# Editing a minibinder, step by step

The target is a restriction endonuclease type II-like domain-containing protein from Betaproteobacteria.

Target sequence: MRLSLAEAKRLGLKIAAATPAARSTAGRGRKGRMPEDVLWMSVRASYPEAVREYQGAVPGRRFRIDVALVDEKIAIECDGWQYHGKFKSAHETDRERQNLLAVAGWLILRFTSGQIFKDLSGVSATIDAAVQQRRALL

Starting binder sequence: QSEYQKQFAYTLSGLLKNTDFDFKSPSFLKILSDFGFDTRKVDDLSKKELKKELREFVKKYFKKQ

Structure prediction before any mutation:
């Protein structure tokens, strides 16, 4: 019988075999993702149709958008530049992603954790302005 | 208790330690109201008083798990 995840954590063992870390990373909002959680809650409160961690924006690609307004094609993201900009290949991949999203018609809005914590009203107003503009064009 | 509700509770607990967060913003008050916090008198509370009320709210929220 193999150790459960809970037993391994109690014994202090590294859970390297809990490996689809990509899946855990994609779903980990409890530690160190407080700004992303605030952003999500703020958008969802005003736009119940918002989708978190949306992957359908570019057919054939698995790009993940932090918070999406799909009908308006607005991508709303917390700027996690510590994760996005650490290596040259990550910079090149992020530019490709941004370009492909733009070609697919997505408006990308990025906010820092500081904006979210200190100026959530400004963040919300920017999102509302983008929504109003996109709906006027639809 | 949904995953969204769990995220709210943990996030609010963390925000209560953040001296720069604006708890009175309209967007945040809407979130608080959606989770059952009474926002009707928030404008009458100081920042310190509001944080005290929110700490009590978080305690009650977690005990209902």
């Amino acid at each position: 019988m193999r150790l459960s995840l809970a037993e391994a954590k109690r014994l202090g063992l590294k859970i390297a075999a809990a490996t689809p870390a990509a899946r855990s990373t994609a779903g980990r909002g409890r530690k160190g993702r407080m700004p992303e959680d605030v952003l999500w809650m703020s958008v969802r409160a005003s736009y119940p149709e918002a989708v978190r961690e949306y992957q359908g924006a570019v057919p054939g690609r698995r790009f993940r958008i932090d918070v999406a307004l799909v009908d308006e094609k607005i991508a709303i993201e917390c700027d996690g530049w510590q994760y996005h900009g650490k290596f040259k290949s990550a910079h090149e991949t992020d530019r490709e992603r941004q370009n492909l999203l733009a070609v697919a018609g997505w408006l990308i809005l990025r906010f820092t954790s500081g904006q979210i914590f200190k100026d959530l009203s400004g963040v919300s107003a920017t999102i509302d302005a983008a929504v109003q503009q996109r709906r006027a064009l639809l | 208790q949904s995953e969204y509700q769990k995220q709210f509770a943990y996030t609010l607990s963390g925000l209560l330690k953040n001296t720069d967060f604006d708890f009175k913003s309209p967007s945040f008050l809407k979130i608080l109201s959606d989770f059952g916090f009474d926002t009707r008198k928030v404008d009458d509370l100081s920042k310190k008083e509001l944080k005290k009320e929110l700490r009590e709210f978080v305690k009650k929220y977690f005990k209902k798990q």

None of these binders has been made or tested, so every structure and binding outcome here is a prediction.

## Step 1: Phe8→Leu

After Phe8→Leu, predicted affinity is about unchanged. In the binder's first helix, Phe8 rests against the target's Met41, and leucine does the same, which suggests that this hydrophobic contact does not need an aromatic ring. The starting design remains the baseline, the design on which the next edit is made and judged.

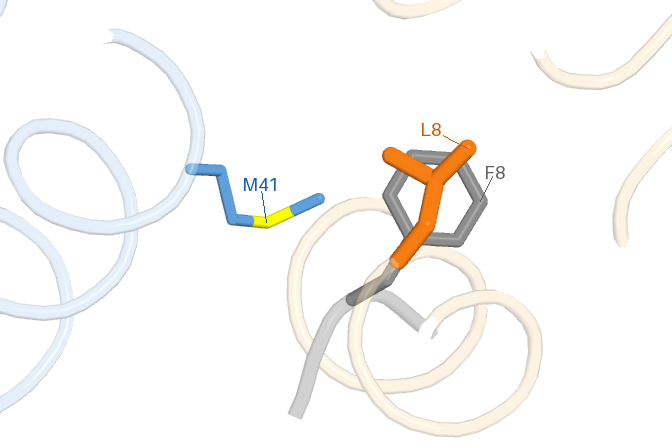
Phe8→Leu beside target Met41, with the old side chain in gray, the new one in orange and the target in blue. Dashes in these pictures mark polar contacts in a single prediction; only those that persist from model to model count as bonds in the text.

## Step 2: Gly14→Arg

Gly14→Arg appears to boost modelled binding. Glycine, farther along the first helix, has no side chain and only grazes target Met34. Arginine lies against that methionine, forms a salt bridge with target Asp37 and hydrogen-bonds to the backbone of target Gly32.

Arginine's hydrocarbon stem and charged tip probably suit this mix of nonpolar and polar partners. Although binder Lys30 loses its contact with target Ala45, the edit joins the baseline.

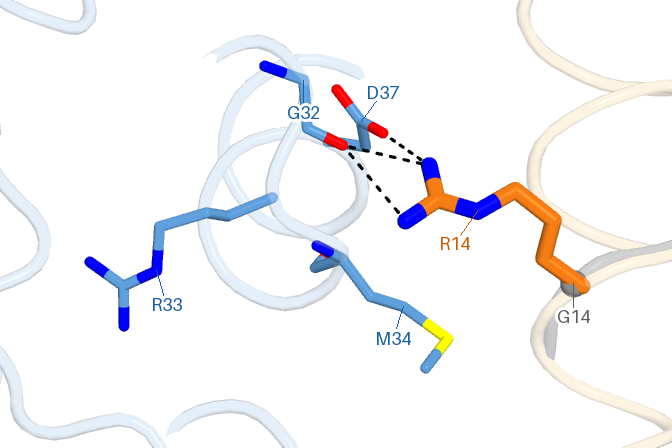
Gly14→Arg with target Gly32, Arg33, Met34 and Asp37, the old binder laid onto the new pose.

## Step 3: Arg14→Tyr

The Arg14→Tyr variant is predicted to bind more loosely than the baseline. Tyrosine still covers target Met34, but the salt bridge to Asp37 and the hydrogen bond to Gly32 disappear, and neighboring contacts shuffle. Bulk alone seems a poor substitute for arginine's polar interactions, so Arg14 stays.

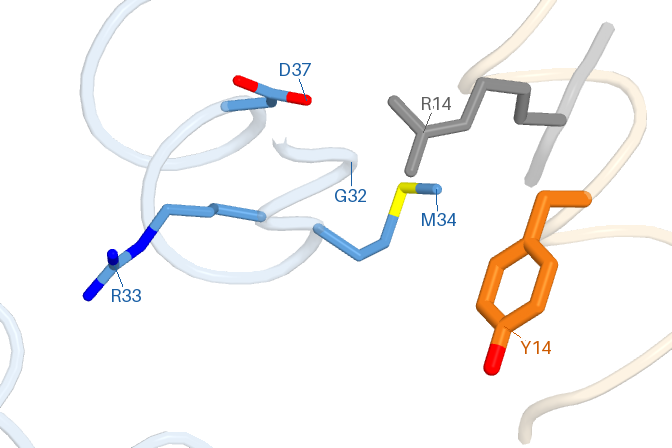
Arg14→Tyr near target Gly32, Arg33, Met34 and Asp37.

## Step 4: Phe8→Trp/Arg14→Lys/Ile31→Ala

For Phe8→Trp/Arg14→Lys/Ile31→Ala, the prediction flags a large affinity loss. The variant cannot be placed reliably on the target, so its contacts are unknown.

In the baseline, binder Phe8 and Ile31 both touch target Met41, while Arg14 pairs with target Asp37. Tryptophan might crowd the interface, lysine might fall short, or alanine might leave a gap, but their effects cannot be separated. None is kept.

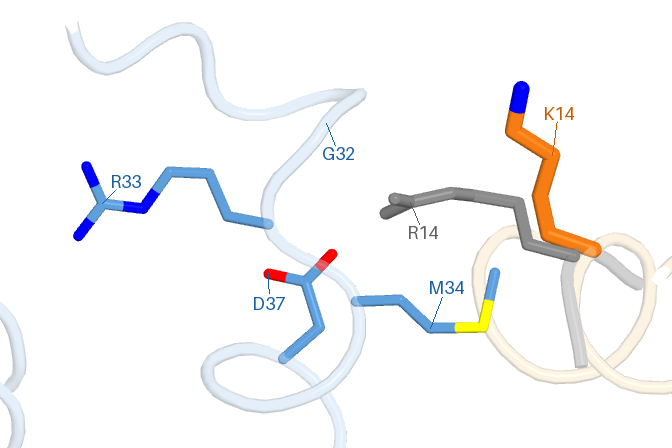
Arg14→Lys with target Gly32, Arg33, Met34 and Asp37.

## Step 5: Ser27→Glu

With Ser27→Glu, the binder is expected to grip the target less well. Ser27, in the second helix, sits against target Leu120 and Ser121 and makes both side-chain and backbone hydrogen bonds with Ser121.

Glutamate keeps the packing and reaches target Ser124, but those bonds vanish, as does the one from binder Ser25 to Ser121. A long, charged side chain may fit poorly at such close quarters. The baseline stands.

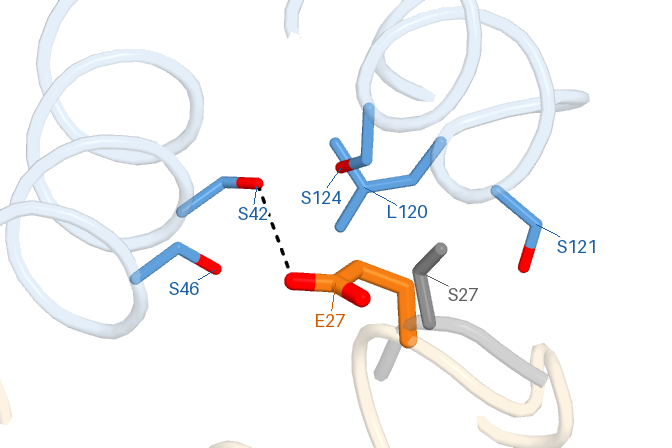
Ser27→Glu among target Ser42, Ser46, Leu120, Ser121 and Ser124.

## Step 6: Tyr4→Asn/Phe8→Val/Leu15→Arg

Adding Tyr4→Asn/Phe8→Val/Leu15→Arg is predicted to make binding far weaker, and no trustworthy bound arrangement emerges.

All three edits alter the first helix's binding face, where Tyr4 and Phe8 meet target Met41 and Leu15 meets target Met34 and Val38. Pushing a charge into that last hydrophobic patch could be costly, though the other edits may contribute. The set is dropped.

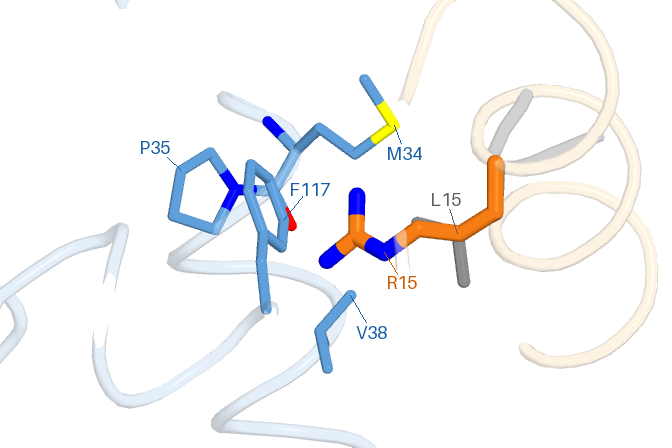
Leu15→Arg with target Met34, Pro35, Val38 and Phe117, the variant laid onto the earlier design's pose.

## Step 7: Ile31→Gly

After Ile31→Gly, computed affinity falls sharply. Ile31 extends from the second helix onto target Met41, Ser42 and Ala45, whereas glycine merely brushes Ala45. Nearby, hydrogen bonds to target Ser121 break, and new contacts with target Leu120 and Ser42 do not compensate.

Removing the side chain probably leaves a cavity, and flexible glycine may also unsettle the helix. Ile31 stays.

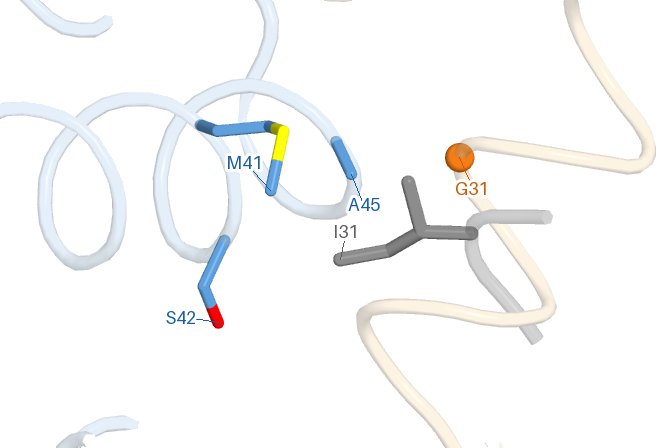
Ile31→Gly opposite target Met41, Ser42 and Ala45.

## Step 8: Tyr4→Asp/Ser27→Ala/Gln65→Asn

Tyr4→Asp/Ser27→Ala/Gln65→Asn appears neutral for predicted binding. Binder position 4 gives up packing against target Met41 and hydrogen bonds to the target's backbone, but gains a salt bridge with target Arg44.

Ala27 loses serine's side-chain hydrogen bond while keeping the backbone bond to target Ser121 and the packing around it. Position 65 has no lasting contact either way. Gains and losses may cancel, and the baseline is unchanged.

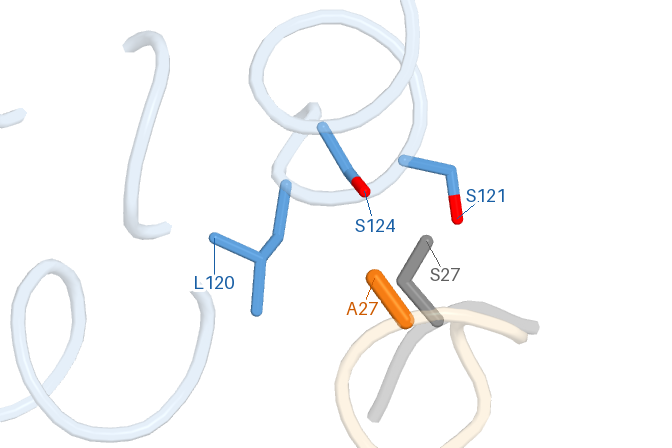
Ser27→Ala beside target Leu120, Ser121 and Ser124.

## Step 9: Glu3→His

The Glu3→His variant is predicted to bind on par with the baseline. Position 3 lies just ahead of the binder's first helix, and neither side chain engages the target consistently, which probably explains why losing the negative charge matters so little. Glu3 remains.

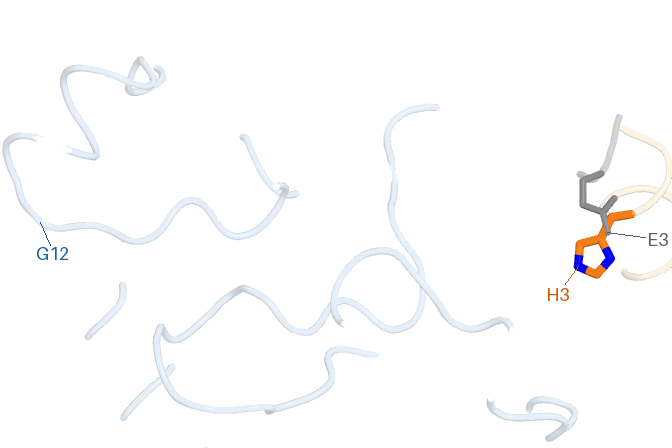
Glu3→His shown with target Gly12.

## Step 10: Asn18→Gln/Phe21→Tyr/Phe62→Lys

For Asn18→Gln/Phe21→Tyr/Phe62→Lys, the prediction points to a steep drop in affinity, with a placement too uncertain to interpret.

In the baseline's loop, Asn18 touches target Met34, and Phe21 nestles against target Val38 and Phe117. Tyrosine could bury an unpartnered hydroxyl there. Phe62, in the third helix, has no stable target contact, but replacing it might disturb the binder's fold. The cause is unresolved, and all three edits are discarded.

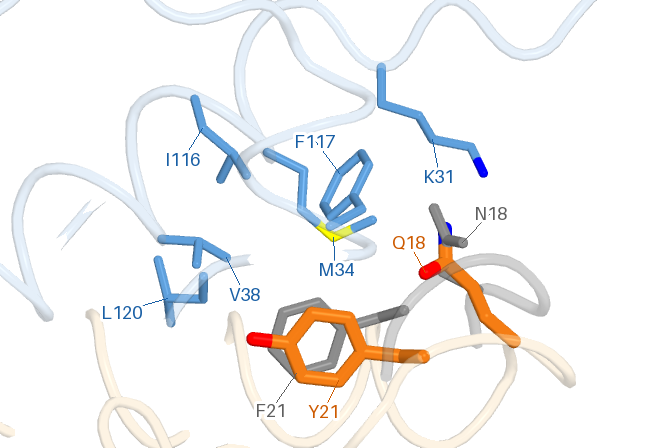
Phe21→Tyr and Asn18→Gln with target residues including Met34, Val38 and Phe117.

## Step 11: Lys6→Ala

With Lys6→Ala, the modelled grip is about the same. This first-helix lysine has no regular partner on the target, and alanine only skims target Leu3. There seems to be little interaction to gain or lose, and the baseline keeps Lys6.

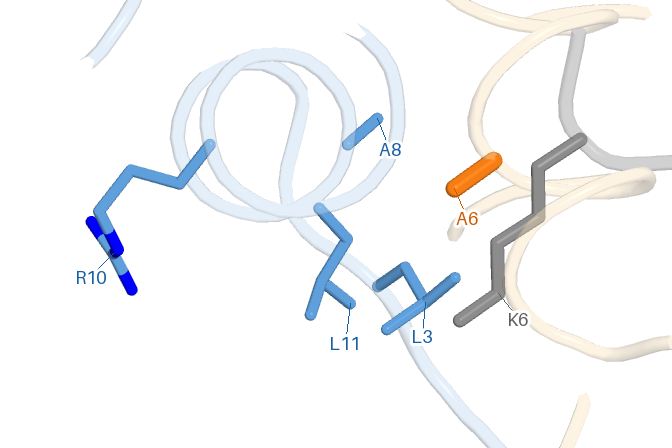
Lys6→Ala with target Leu3, Ala8, Arg10 and Leu11.

## Step 12: Phe21→Ile

Introducing Phe21→Ile is expected to make binding much weaker. Phenylalanine spans target Val38 and Phe117, while isoleucine reaches only Phe117. A new hydrogen bond from binder Thr11 to target Asp37 does not rescue it.

Both side chains are hydrophobic, so shape is the likely issue: a flat ring can bridge a gap that a shorter, branched chain cannot. Phe21 stays.

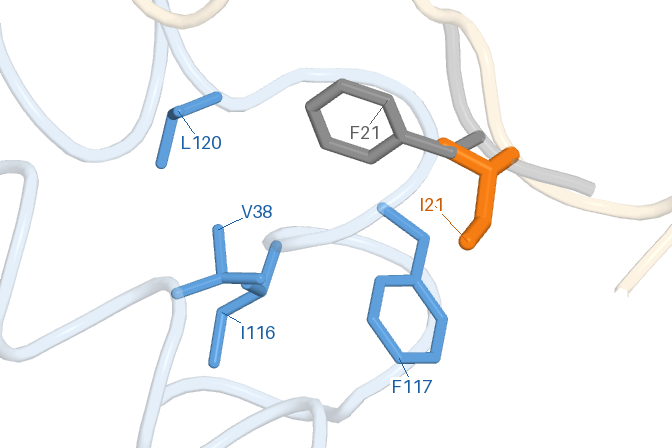
Phe21→Ile among target Val38, Ile116, Phe117 and Leu120.

## Step 13: Gln7→Arg/Leu15→Arg/Pro26→Glu

After Gln7→Arg/Leu15→Arg/Pro26→Glu, predicted affinity is greatly reduced, and there is no dependable picture of the complex.

In the baseline, Gln7 hydrogen-bonds to target Trp40, Leu15 covers target Met34 and Val38, and Pro26 just reaches target Ser121. Leu15→Arg also features in step 6, making a buried charge a reasonable suspect, though neither step isolates it. Nothing carries forward.

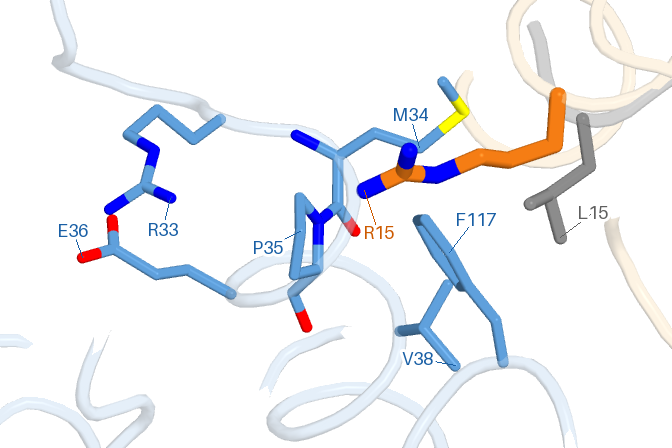
Leu15→Arg with target residues including Met34, Val38 and Phe117, the variant laid onto the earlier design's pose.

## Step 14: Ile31→Leu

Ile31→Leu appears to make little difference to computed binding. Leucine lets go of target Ser42 and Ala45 but holds on to Met41. Set beside the glycine of step 7, this suggests that hydrophobic bulk reaching Met41 matters more than the exact branching. The baseline retains isoleucine.

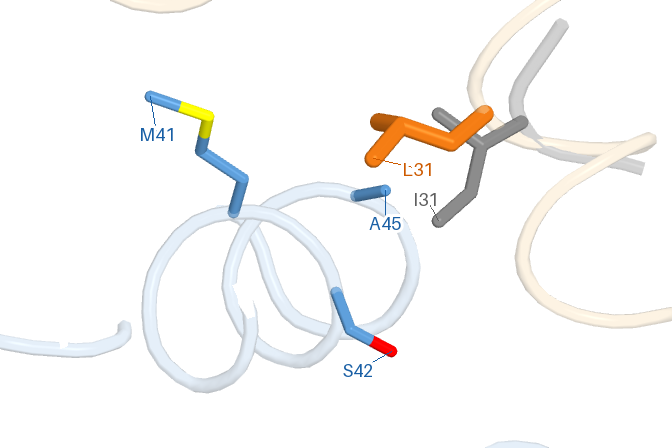
Ile31→Leu opposite target Met41, Ser42 and Ala45.

## Step 15: Asp34→Gln

The Asp34→Gln variant is predicted to bind more tightly than the baseline. Asp34, in the binder's second helix, makes no sustained target contact. Glutamine leans on target Ala45 and hydrogen-bonds to its backbone, probably helped by its extra length and an amide that can donate hydrogen bonds.

Binder Lys30 also gains a hydrogen bond to target Ser46, and binder Gln7 meets target Met41, while binder Phe28 eases away from target Leu120. Gln34 joins Arg14 in the baseline.

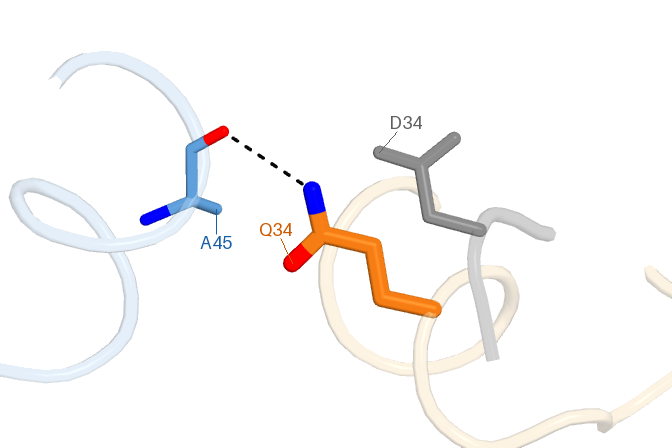
Asp34→Gln beside target Ala45.

## Step 16: Phe21→Tyr/Phe28→Tyr/Gln34→Asp

For Phe21→Tyr/Phe28→Tyr/Gln34→Asp, the prediction signals a major affinity loss and leaves the binder's position unclear.

The set undoes the previous step and adds hydroxyls to two rings near hydrophobic target residues. Phe21→Tyr is shared with step 10, which casts suspicion on it without proving it responsible. The baseline holds.

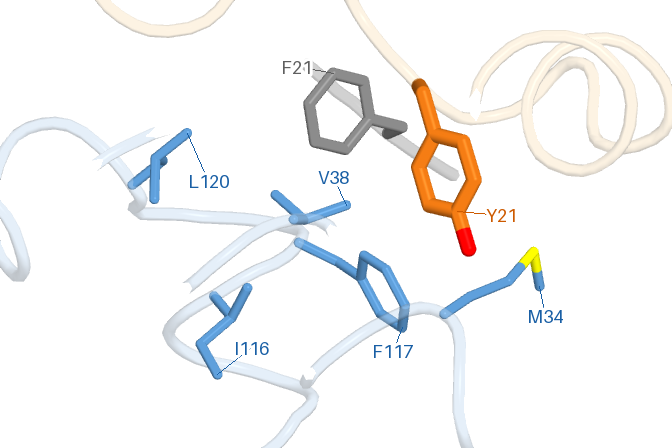
Phe21→Tyr with target Met34, Val38, Ile116, Phe117 and Leu120.

## Step 17: Pro26→Ser

With Pro26→Ser, the binder is expected to hold the target about as well as before. Serine, at the start of the second helix, makes backbone and side-chain hydrogen bonds with target Ser121, which proline hardly contacts.

However, binder Ser25 loses its own bond to Ser121, so this may simply trade one partner for another. The edit is not kept.

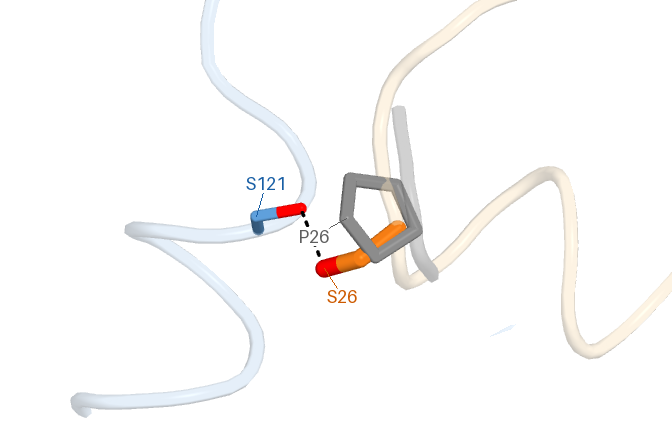
Pro26→Ser next to target Ser121.

## Step 18: Lys6→Arg/Asn18→Arg/Ser27→Ala

Adding Lys6→Arg/Asn18→Arg/Ser27→Ala is predicted to make binding tighter. In the loop, Asn18 has no persistent contact in this baseline, whereas Arg18 lies across target Met34 and Phe117. Ala27 gives up serine's side-chain hydrogen bonds but fits against target Leu120 and Ser121, keeping the backbone bond. Position 6 stays clear of the target.

Binder Phe28 returns to Leu120, while binder Arg14, Asp20 and Ser25 lose contacts with target Gly32, Lys118 and Ser121, respectively. The added packing may outweigh these losses, though no single edit can claim the gain. All three enter the baseline.

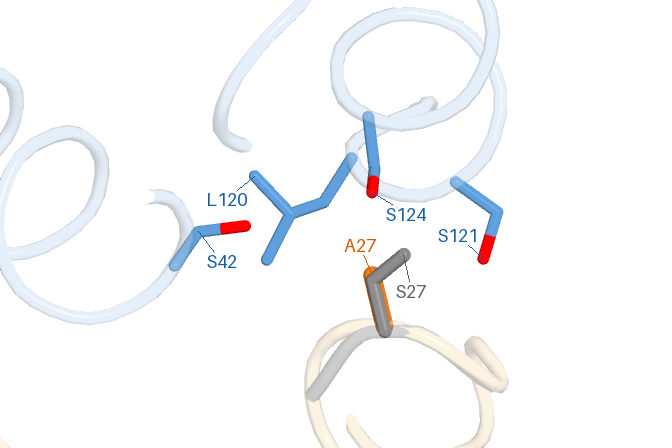
Ser27→Ala with target Ser42, Leu120, Ser121 and Ser124, the old binder laid onto the new pose.

## What this target wants from a binder

The best design overall carries Lys6→Arg/Gly14→Arg/Asn18→Arg/Ser27→Ala/Asp34→Gln. It is predicted to bind far better than the start, and its interface is modelled with confidence.

Final binder sequence: QSEYQRQFAYTLSRLLKRTDFDFKSPAFLKILSQFGFDTRKVDDLSKKELKKELREFVKKYFKKQ

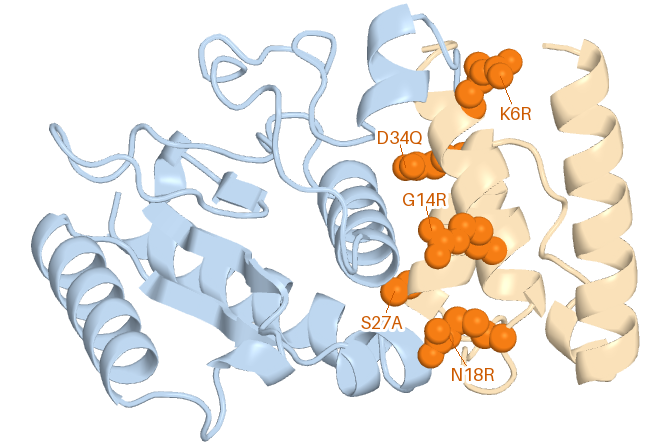
The whole final complex, with the target in pale blue, the binder in pale orange and side chains that differ from the start as orange spheres.

The predictions favor a binder that covers the target's hydrophobic Met34, Val38, Met41, Phe117 and Leu120. Binder Tyr4, Gln7, Phe8, Thr11 and Ile31 gather around Met41, while Leu15 and Phe21 span Val38 and Phe117, and Asp22 pairs backbone to backbone with Phe117. Position 21 does best with phenylalanine. Positions 8 and 31 are less particular about hydrophobic shape, as both accept leucine.

Around that core, the predictions favor long side chains with polar ends. Arginine at binder position 14 covers target Met34, although its initial polar contacts are not evident in the final model. Glutamine at 34 reaches the backbone of target Ala45. Arginine at 18 and alanine at 27 also fit, with support only from combined edits. Binder positions 3 and 6 seem to matter little.

The predictions argue against isoleucine at binder position 21, glycine at 31, glutamate at 27 and trading Arg14 for tyrosine. Arginine at 15 and tyrosine at 21 also look risky, though neither is tried alone. Overall, they favor keeping the hydrophobic core intact and adding contacts at its rim.